Q: What chemical problem does this site pose?

A: The target, glucan endo-1,3-beta-glucosidase 12 from Phtheirospermum japonicum, presents aromatic rings beside charged side chains and exposed loop backbone. A binder must cover the rings while satisfying the polar groups. Every structure, gain, loss and neutral effect here is a computational estimate, not a measurement.

Q: Here are the sequences.

Target: MAEWCIADEQTPDTELQVGLDWACGRGGANCTKIQPGQACFPPNTVKAHASYAFNNYYQKYKHRGASCYFKGAAITTDLDPSK

Starting 94-residue minibinder: MRVYVTVDGRRYLLIVRNEKDGSVTITLVDETDEDVQPGRAPKRQIRLRFRNVAEAIAFLRRHGSEAEERDGRLVVLKVGERLIRALRELEAAQ

Co-folded model of the target and the binder:
Amino acid sequence: MAEWCIADEQTPDTELQVGLDWACGRGGANCTKIQPGQACFPPNTVKAHASYAFNNYYQKYKHRGASCYFKGAAITTDLDPSK
Amino acid sequence: MRVYVTVDGRRYLLIVRNEKDGSVTITLVDETDEDVQPGRAPKRQIRLRFRNVAEAIAFLRRHGSEAEERDGRLVVLKVGERLIRALRELEAAQ
Repeated sequence: MAEWCIADEQTPDTELQVGLDWACGRGGANCTKIQPGQACFPPNTVKAHASYAFNNYYQKYKHRGASCYFKGAAITTDLDPSK
Repeated sequence: MRVYVTVDGRRYLLIVRNEKDGSVTITLVDETDEDVQPGRAPKRQIRLRFRNVAEAIAFLRRHGSEAEERDGRLVVLKVGERLIRALRELEAAQ
């Protein structure tokens, strides 16, 4: 069962940024690819970067207690977010 | 929509989401526990799904809150403490 964790489009950027910072920092996601010059940096929006970070965290730790909660800033989807 | 509210000395987060299929999800999370991290599941939550906006509005109004429909979507105008207590009772009954 494929399941992805992405940013909620209705959540303001300021709240998405909090989740993004946690995922890339204390959460342990690998956020190298959303840095300037990296493959996932475009589009340069908080929503796109938060979606990447939430999902990287979620996939990396899904068997070790990761959740797509992010205080409501994230939603689960079975649509592949690579588009 | 996300609303922080304190009721009976406990800190709650109310999440109201308009789903693409026209349904509405209302989630209450008890955030009093300081250990809940963004990427971890809260231990105390309840989620209700309503078939459409009208049913969600009726529920909210029954429990002392104010809401209306704008452009086919639920807009919560006021969150009453009765709503929080009602959701808390439903969570406790699980």

Take the claim that the binder's T27R/I57V variant and the start bind about equally. True or false?

A: False; the variant is predicted to bind better and becomes the working design. Binder Thr27 has no steady contact, whereas the longer arginine reaches from its strand to lie against target Tyr69, a plausible source of the gain. Helix position 57 stays off the interface, though its contribution cannot be separated.

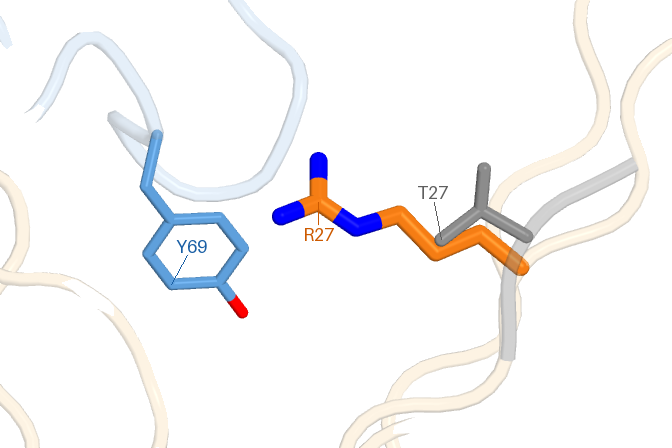
T27R beside target Tyr69, with the old side chain gray, the new orange and target residues blue. Here and below, any dashes link polar atoms that lie close in one sampled model; some don't hold up in repeat predictions, and the text doesn't count them.

Q: Does R27P/R40Q/A41E leave binding intact?

A: No, it impairs predicted binding. Proline, generally ill-suited to strands, loses target Tyr69. Binder Gln40 drops arginine's hydrogen bonds to the backbone of target Arg64 and Gly65. These losses may outweigh the new hydrogen bond from binder Glu41 to target Ser67.

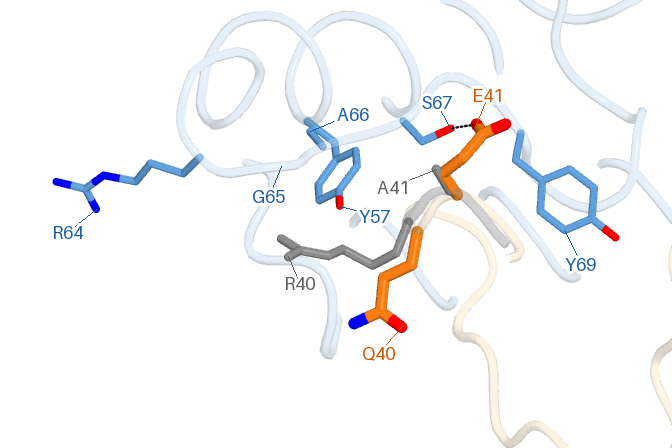
R40Q and A41E near target Arg64, Gly65 and Ser67.

Q: Does L13W/E31F sacrifice binding strength?

A: Yes, severely in the prediction, which finds no reliable pose. In the working design, binder Leu13 rests against target Lys71, while binder Glu31 salt-bridges that lysine and hydrogen-bonds to target Tyr69. Phenylalanine can form neither bond, and tryptophan may crowd the site.

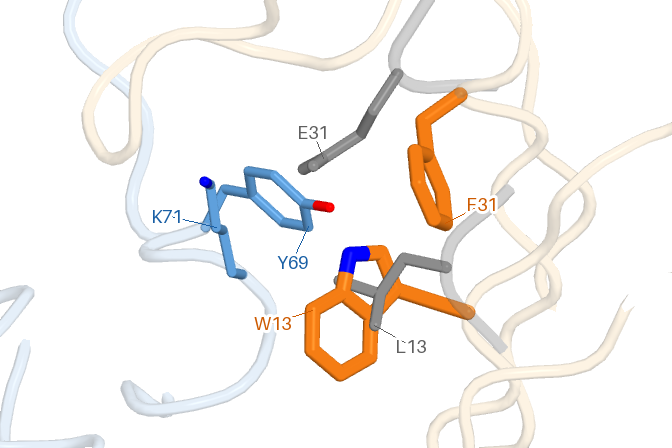
L13W and E31F near target Tyr69 and Lys71.

Q: Is it true that Q37R/P38E binds about as well as the working design?

A: No, it is predicted to bind worse. The binder's loop residues Gln37 and Pro38 cover target Trp22, with the proline also against target Phe70. Arginine only grazes Trp22, and glutamate pairs with target Arg26 instead. A salt bridge seems poor compensation for uncovering the rings.

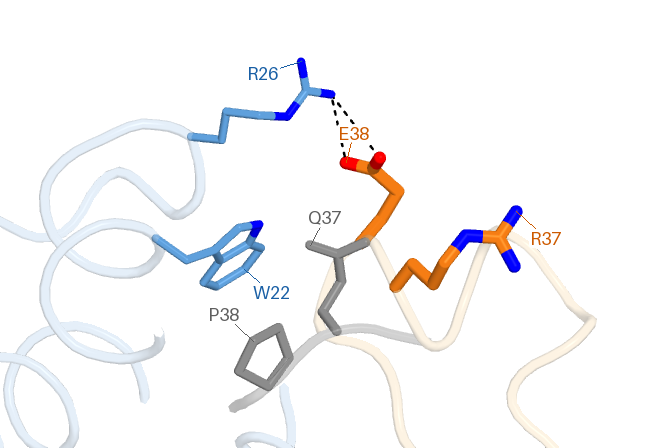
P38E and Q37R near target Trp22 and Arg26, with the old binder laid onto the new pose.

Q: Does binding survive R2D/P42F?

A: No, predicted binding is far worse, with no dependable pose. Aspartate puts a negative charge where binder Arg2 pairs with target Glu15. Phenylalanine replaces the compact loop proline lying on target Tyr69. Either could be responsible.

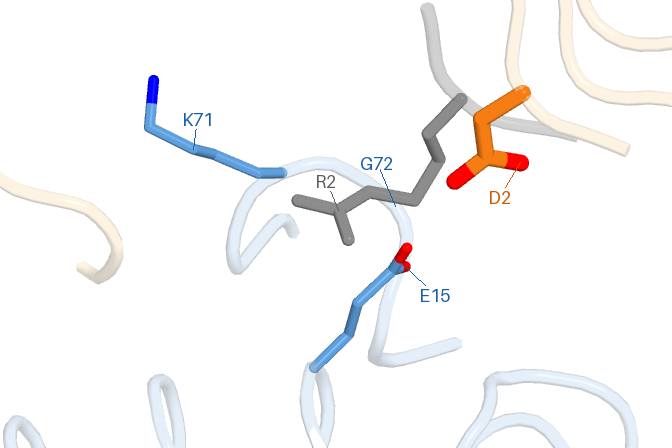
R2D near target Glu15, Lys71 and Gly72.

Q: Does Y4V/R17A cost strength?

A: Yes, predicted strength falls. Binder Tyr4 only brushes target Lys71, and valine makes no steady contact. On another strand, Ala17 gives up arginine's salt bridge to target Asp8 and scarcely reaches target Ile75. Shortening both side chains may leave too little contact.

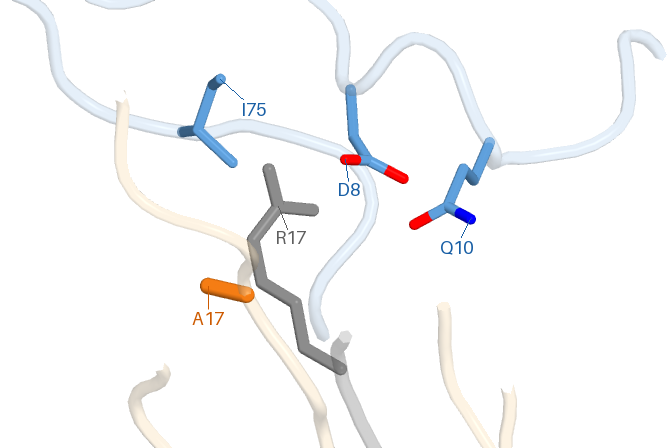
R17A near target Asp8, Gln10 and Ile75.

Q: R27P/E31I/Q37N matches the working design: true or false?

A: False; it is predicted to bind far worse. Binder positions 27, 29 and 31 all lose target Tyr69, and isoleucine cannot keep the salt bridge to target Lys71. Binder Asn37 still touches target Trp22, but without glutamine's hydrogen bond. The losses probably accumulate.

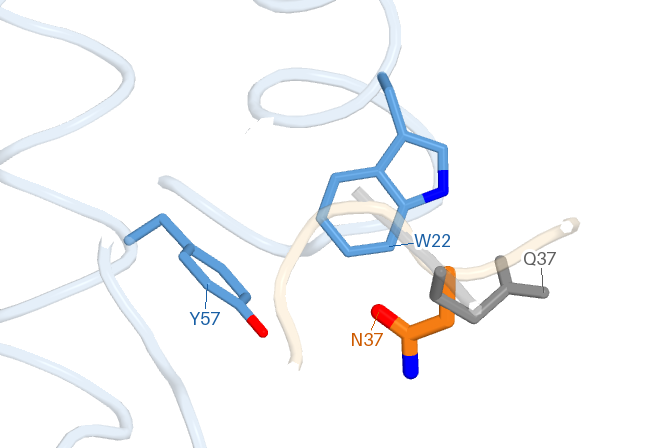
Q37N near target Trp22 and Tyr57.

Q: Does R2K/I15V/G39D leave binding intact?

A: No, modelled binding suffers badly and the pose is uncertain. Lysine keeps position 2 positive, and valine trims a lightly engaged strand residue. Binder Gly39, however, hydrogen-bonds through its backbone to target Tyr57 and Ser67. Such a close approach may leave no room for aspartate, though the mutation is not isolated.

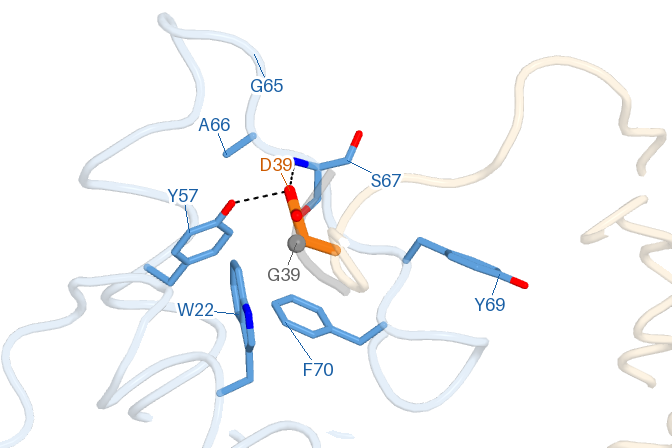
G39D among target Trp22, Tyr57, Ser67 and Phe70.

Q: Does E31Y/G39V sacrifice strength?

A: Yes, the predicted loss is large, and no convincing pose emerges. Tyrosine removes the charge facing target Lys71, while branched valine may obstruct the loop's backbone hydrogen bonds.

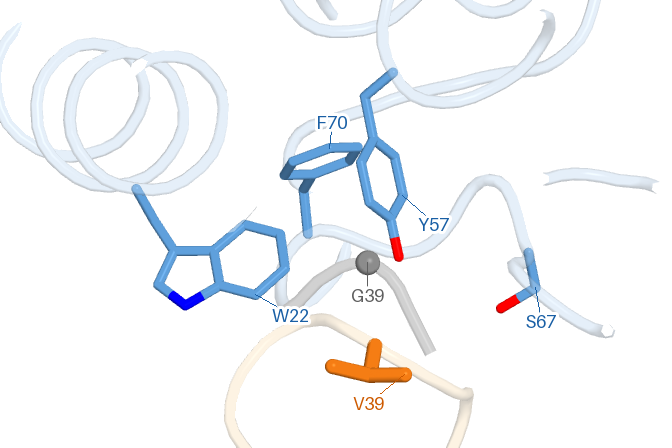
G39V near target Trp22, Tyr57, Ser67 and Phe70.

Q: Suppose I claim that R17L/A41E binds about like the working design.

A: False; it is predicted to bind better, and both mutations carry forward. Binder Leu17 trades the salt bridge with target Asp8 for packing against it. Glu41 hydrogen-bonds to target Ser67, which alanine hardly touches. Binder Ile15 also settles against target Tyr69 and Lys71. Neither mutation earns sole credit, but that salt bridge appears dispensable.

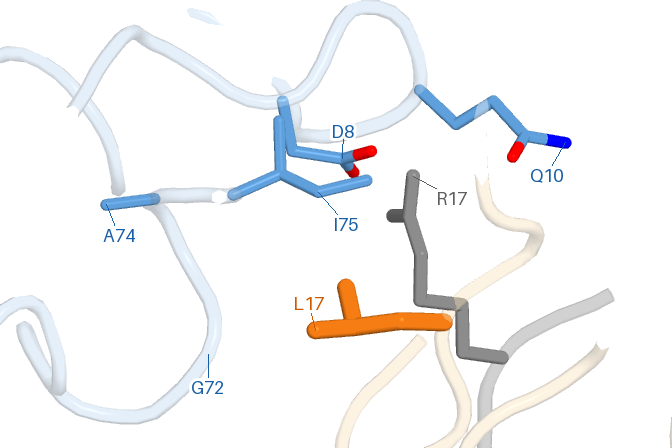
R17L near target Asp8, Gln10 and Ile75.

Q: Does L17A/K20L preserve binding?

A: Yes, predicted binding is essentially untouched, and the working design stays. Binder Ala17 loses target Asp8. In the nearby loop, Leu20 exchanges lysine's salt bridge to target Glu9 for hydrophobic contact with target Ile75, perhaps offsetting the losses.

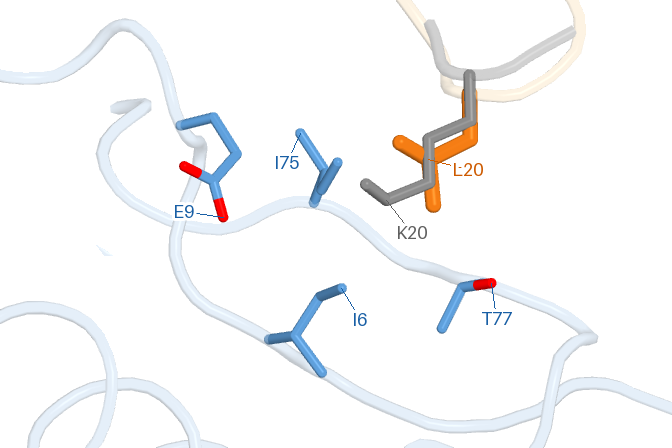
K20L near target Ile6, Glu9, Ile75 and Thr77.

Q: Does R2W/I15A give up strength?

A: Yes, a great deal by prediction. Binder Trp2 contacts target Glu15, Val18 and Lys71, but lacks arginine's salt bridge and its hydrogen bond to the target backbone. Binder Ala15 no longer reaches target Gly72. A bulky ring beside a shortened side chain may fit poorly.

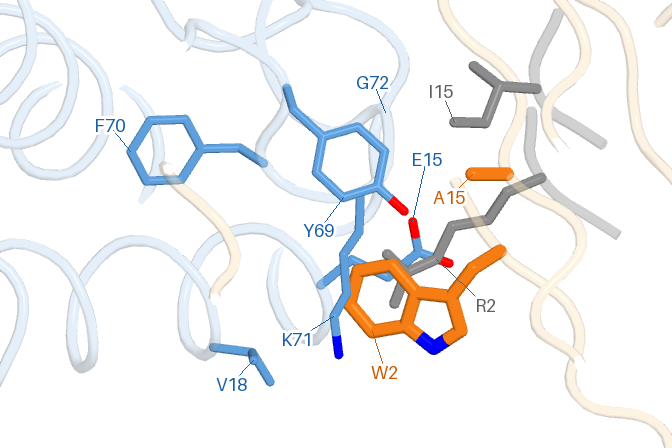
R2W and I15A near target Glu15, Val18, Lys71 and Gly72.

Q: R2I/L17H and the working design bind about equally. True or false?

A: True, as predicted, so it is not adopted. Binder Ile2 leaves target Glu15 and Lys71 for Gly72. Binder His17 keeps target Asp8, adds Gly72 and Ile75, and hydrogen-bonds to the Gly72 backbone. That may compensate; Arg2 is replaceable, at least in this pairing.

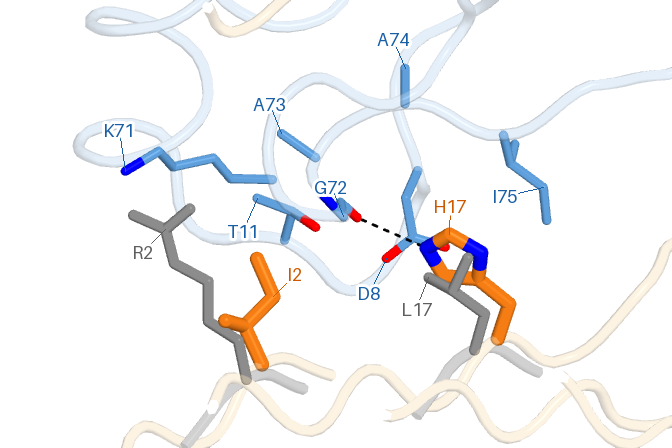
R2I and L17H near target Asp8, Lys71, Gly72 and Ile75.

Q: Does Y4H/Q37K leave binding intact?

A: Yes, predicted binding is about the same, and the working design stands. Binder His4 loses only a glancing touch on target Lys71. Binder Lys37 lies against target Trp22 without glutamine's hydrogen bond, suggesting that covering the ring matters more.

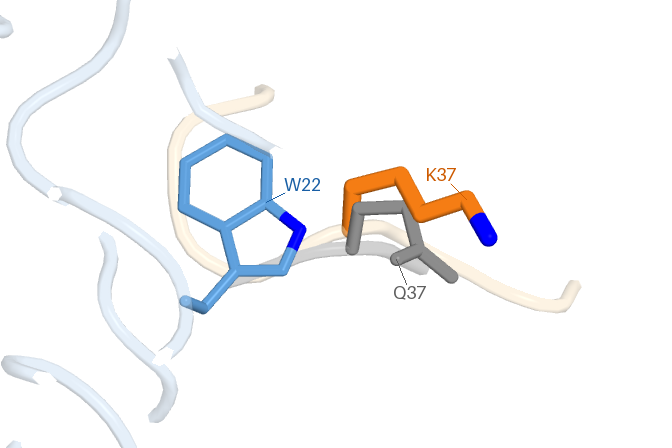
Q37K beside target Trp22.

Q: Does D71N/E81H/R88A sacrifice strength?

A: No, predicted strength improves, and this becomes the working design. Binder position 71 is in a loop, and 81 and 88 are in a helix. None steadily touches the target before or after, so contacts do not explain the gain.

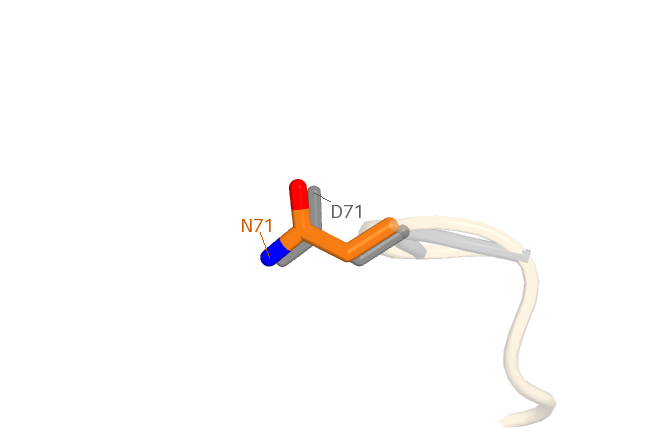
D71N, with no target residue close enough to be drawn.

Q: Is it true that Y4W/V29A/H81F binds about as well?

A: No, it is predicted to bind worse. Binder Trp4 now leans on target Lys71, but binder Arg2 and Ile15 lose their packing there, suggesting competition for space. Binder Ala29 still meets target Tyr69 with less hydrophobic surface than valine. Position 81 remains off the interface.

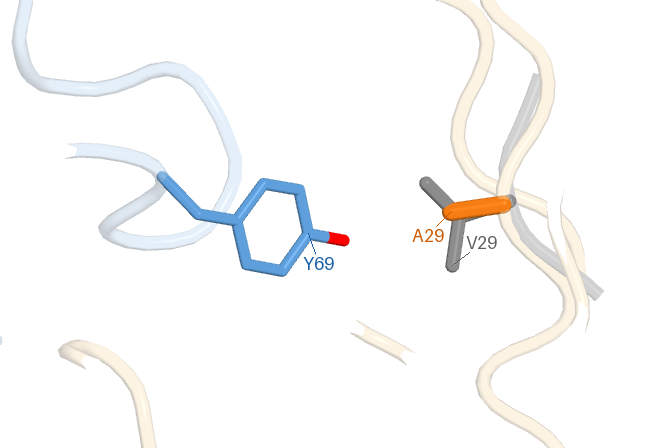
V29A beside target Tyr69.

Q: Does binding hold up under I15Y/P42Y?

A: No, it is predicted to be far weaker, without a trustworthy pose. Binder Ile15 fits against target Tyr69, Lys71 and Gly72, and binder Pro42 also touches Tyr69. The larger rings may overfill this region.

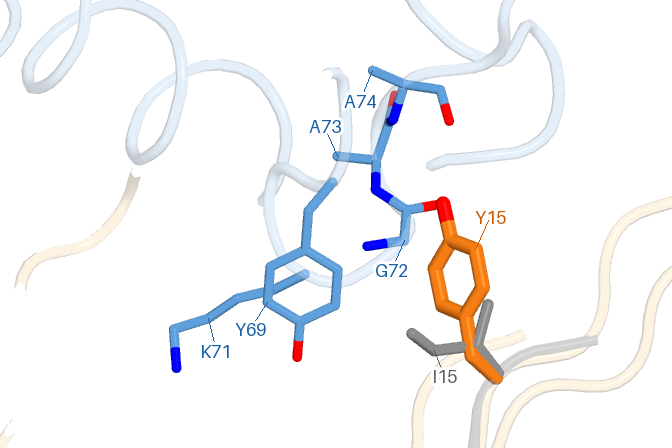
I15Y near target Tyr69, Lys71 and Gly72, with the variant laid onto the earlier design's pose.

Q: Does P38F/E91L cost strength?

A: Yes, the predicted drop is large. Binder Phe38 touches more of the target than proline, adding Val18, Gly19 and Lys71. Yet its backbone hydrogen bond to target Phe70 disappears, and binder Gln37 loses target Trp22, suggesting a displaced loop. Helix position 91 makes no steady contact either way.

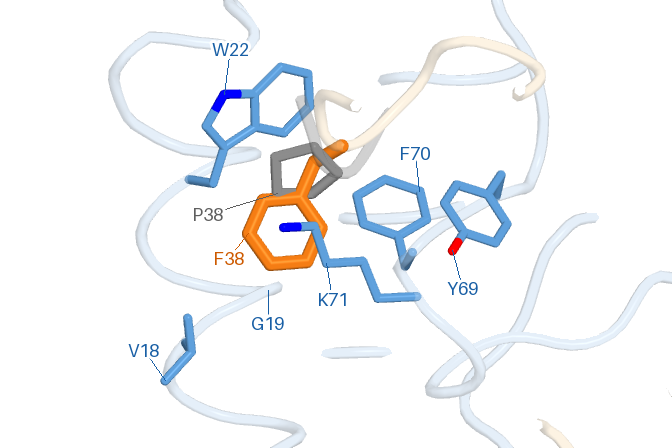
P38F near target Val18, Trp22, Phe70 and Lys71.

Q: Which design comes out best?

A: The one carrying T27R, I57V, R17L, A41E, D71N, E81H and R88A. It is predicted to bind far better than the start, with a confidently modelled interface.

Final sequence: MRVYVTVDGRRYLLIVLNEKDGSVTIRLVDETDEDVQPGREPKRQIRLRFRNVAEAVAFLRRHGSEAEERNGRLVVLKVGHRLIRALAELEAAQ

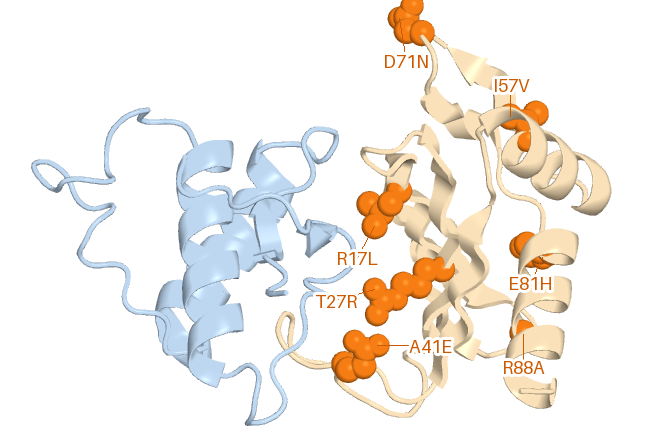
The final complex, with the target pale blue, the binder pale orange and side chains that differ from the start as orange spheres.

Q: What does this target want from a binder?

A: The predictions favor a close-fitting binder loop: Pro38 against target Trp22 and Phe70, a long side chain such as glutamine or lysine at 37, and Gly39 for backbone hydrogen bonds. Arg40 and Glu41 supply polar partners for target Arg64, Gly65 and Ser67.

They also favor surrounding target Tyr69 with binder Ile15, Arg27, Val29 and Pro42, and meeting target Lys71 with Leu13 and an acidic Glu31. Binder Arg2 suits target Glu15, although isoleucine is tolerated alongside His17. Positions 17 and 20 accept uncharged side chains.

Since the mutations come in groups, individual blame is uncertain. Still, the predictions argue against proline at 27, side chains at 39, losing the acid at 31, and large aromatics at 2, 13, 15, 38 or 42.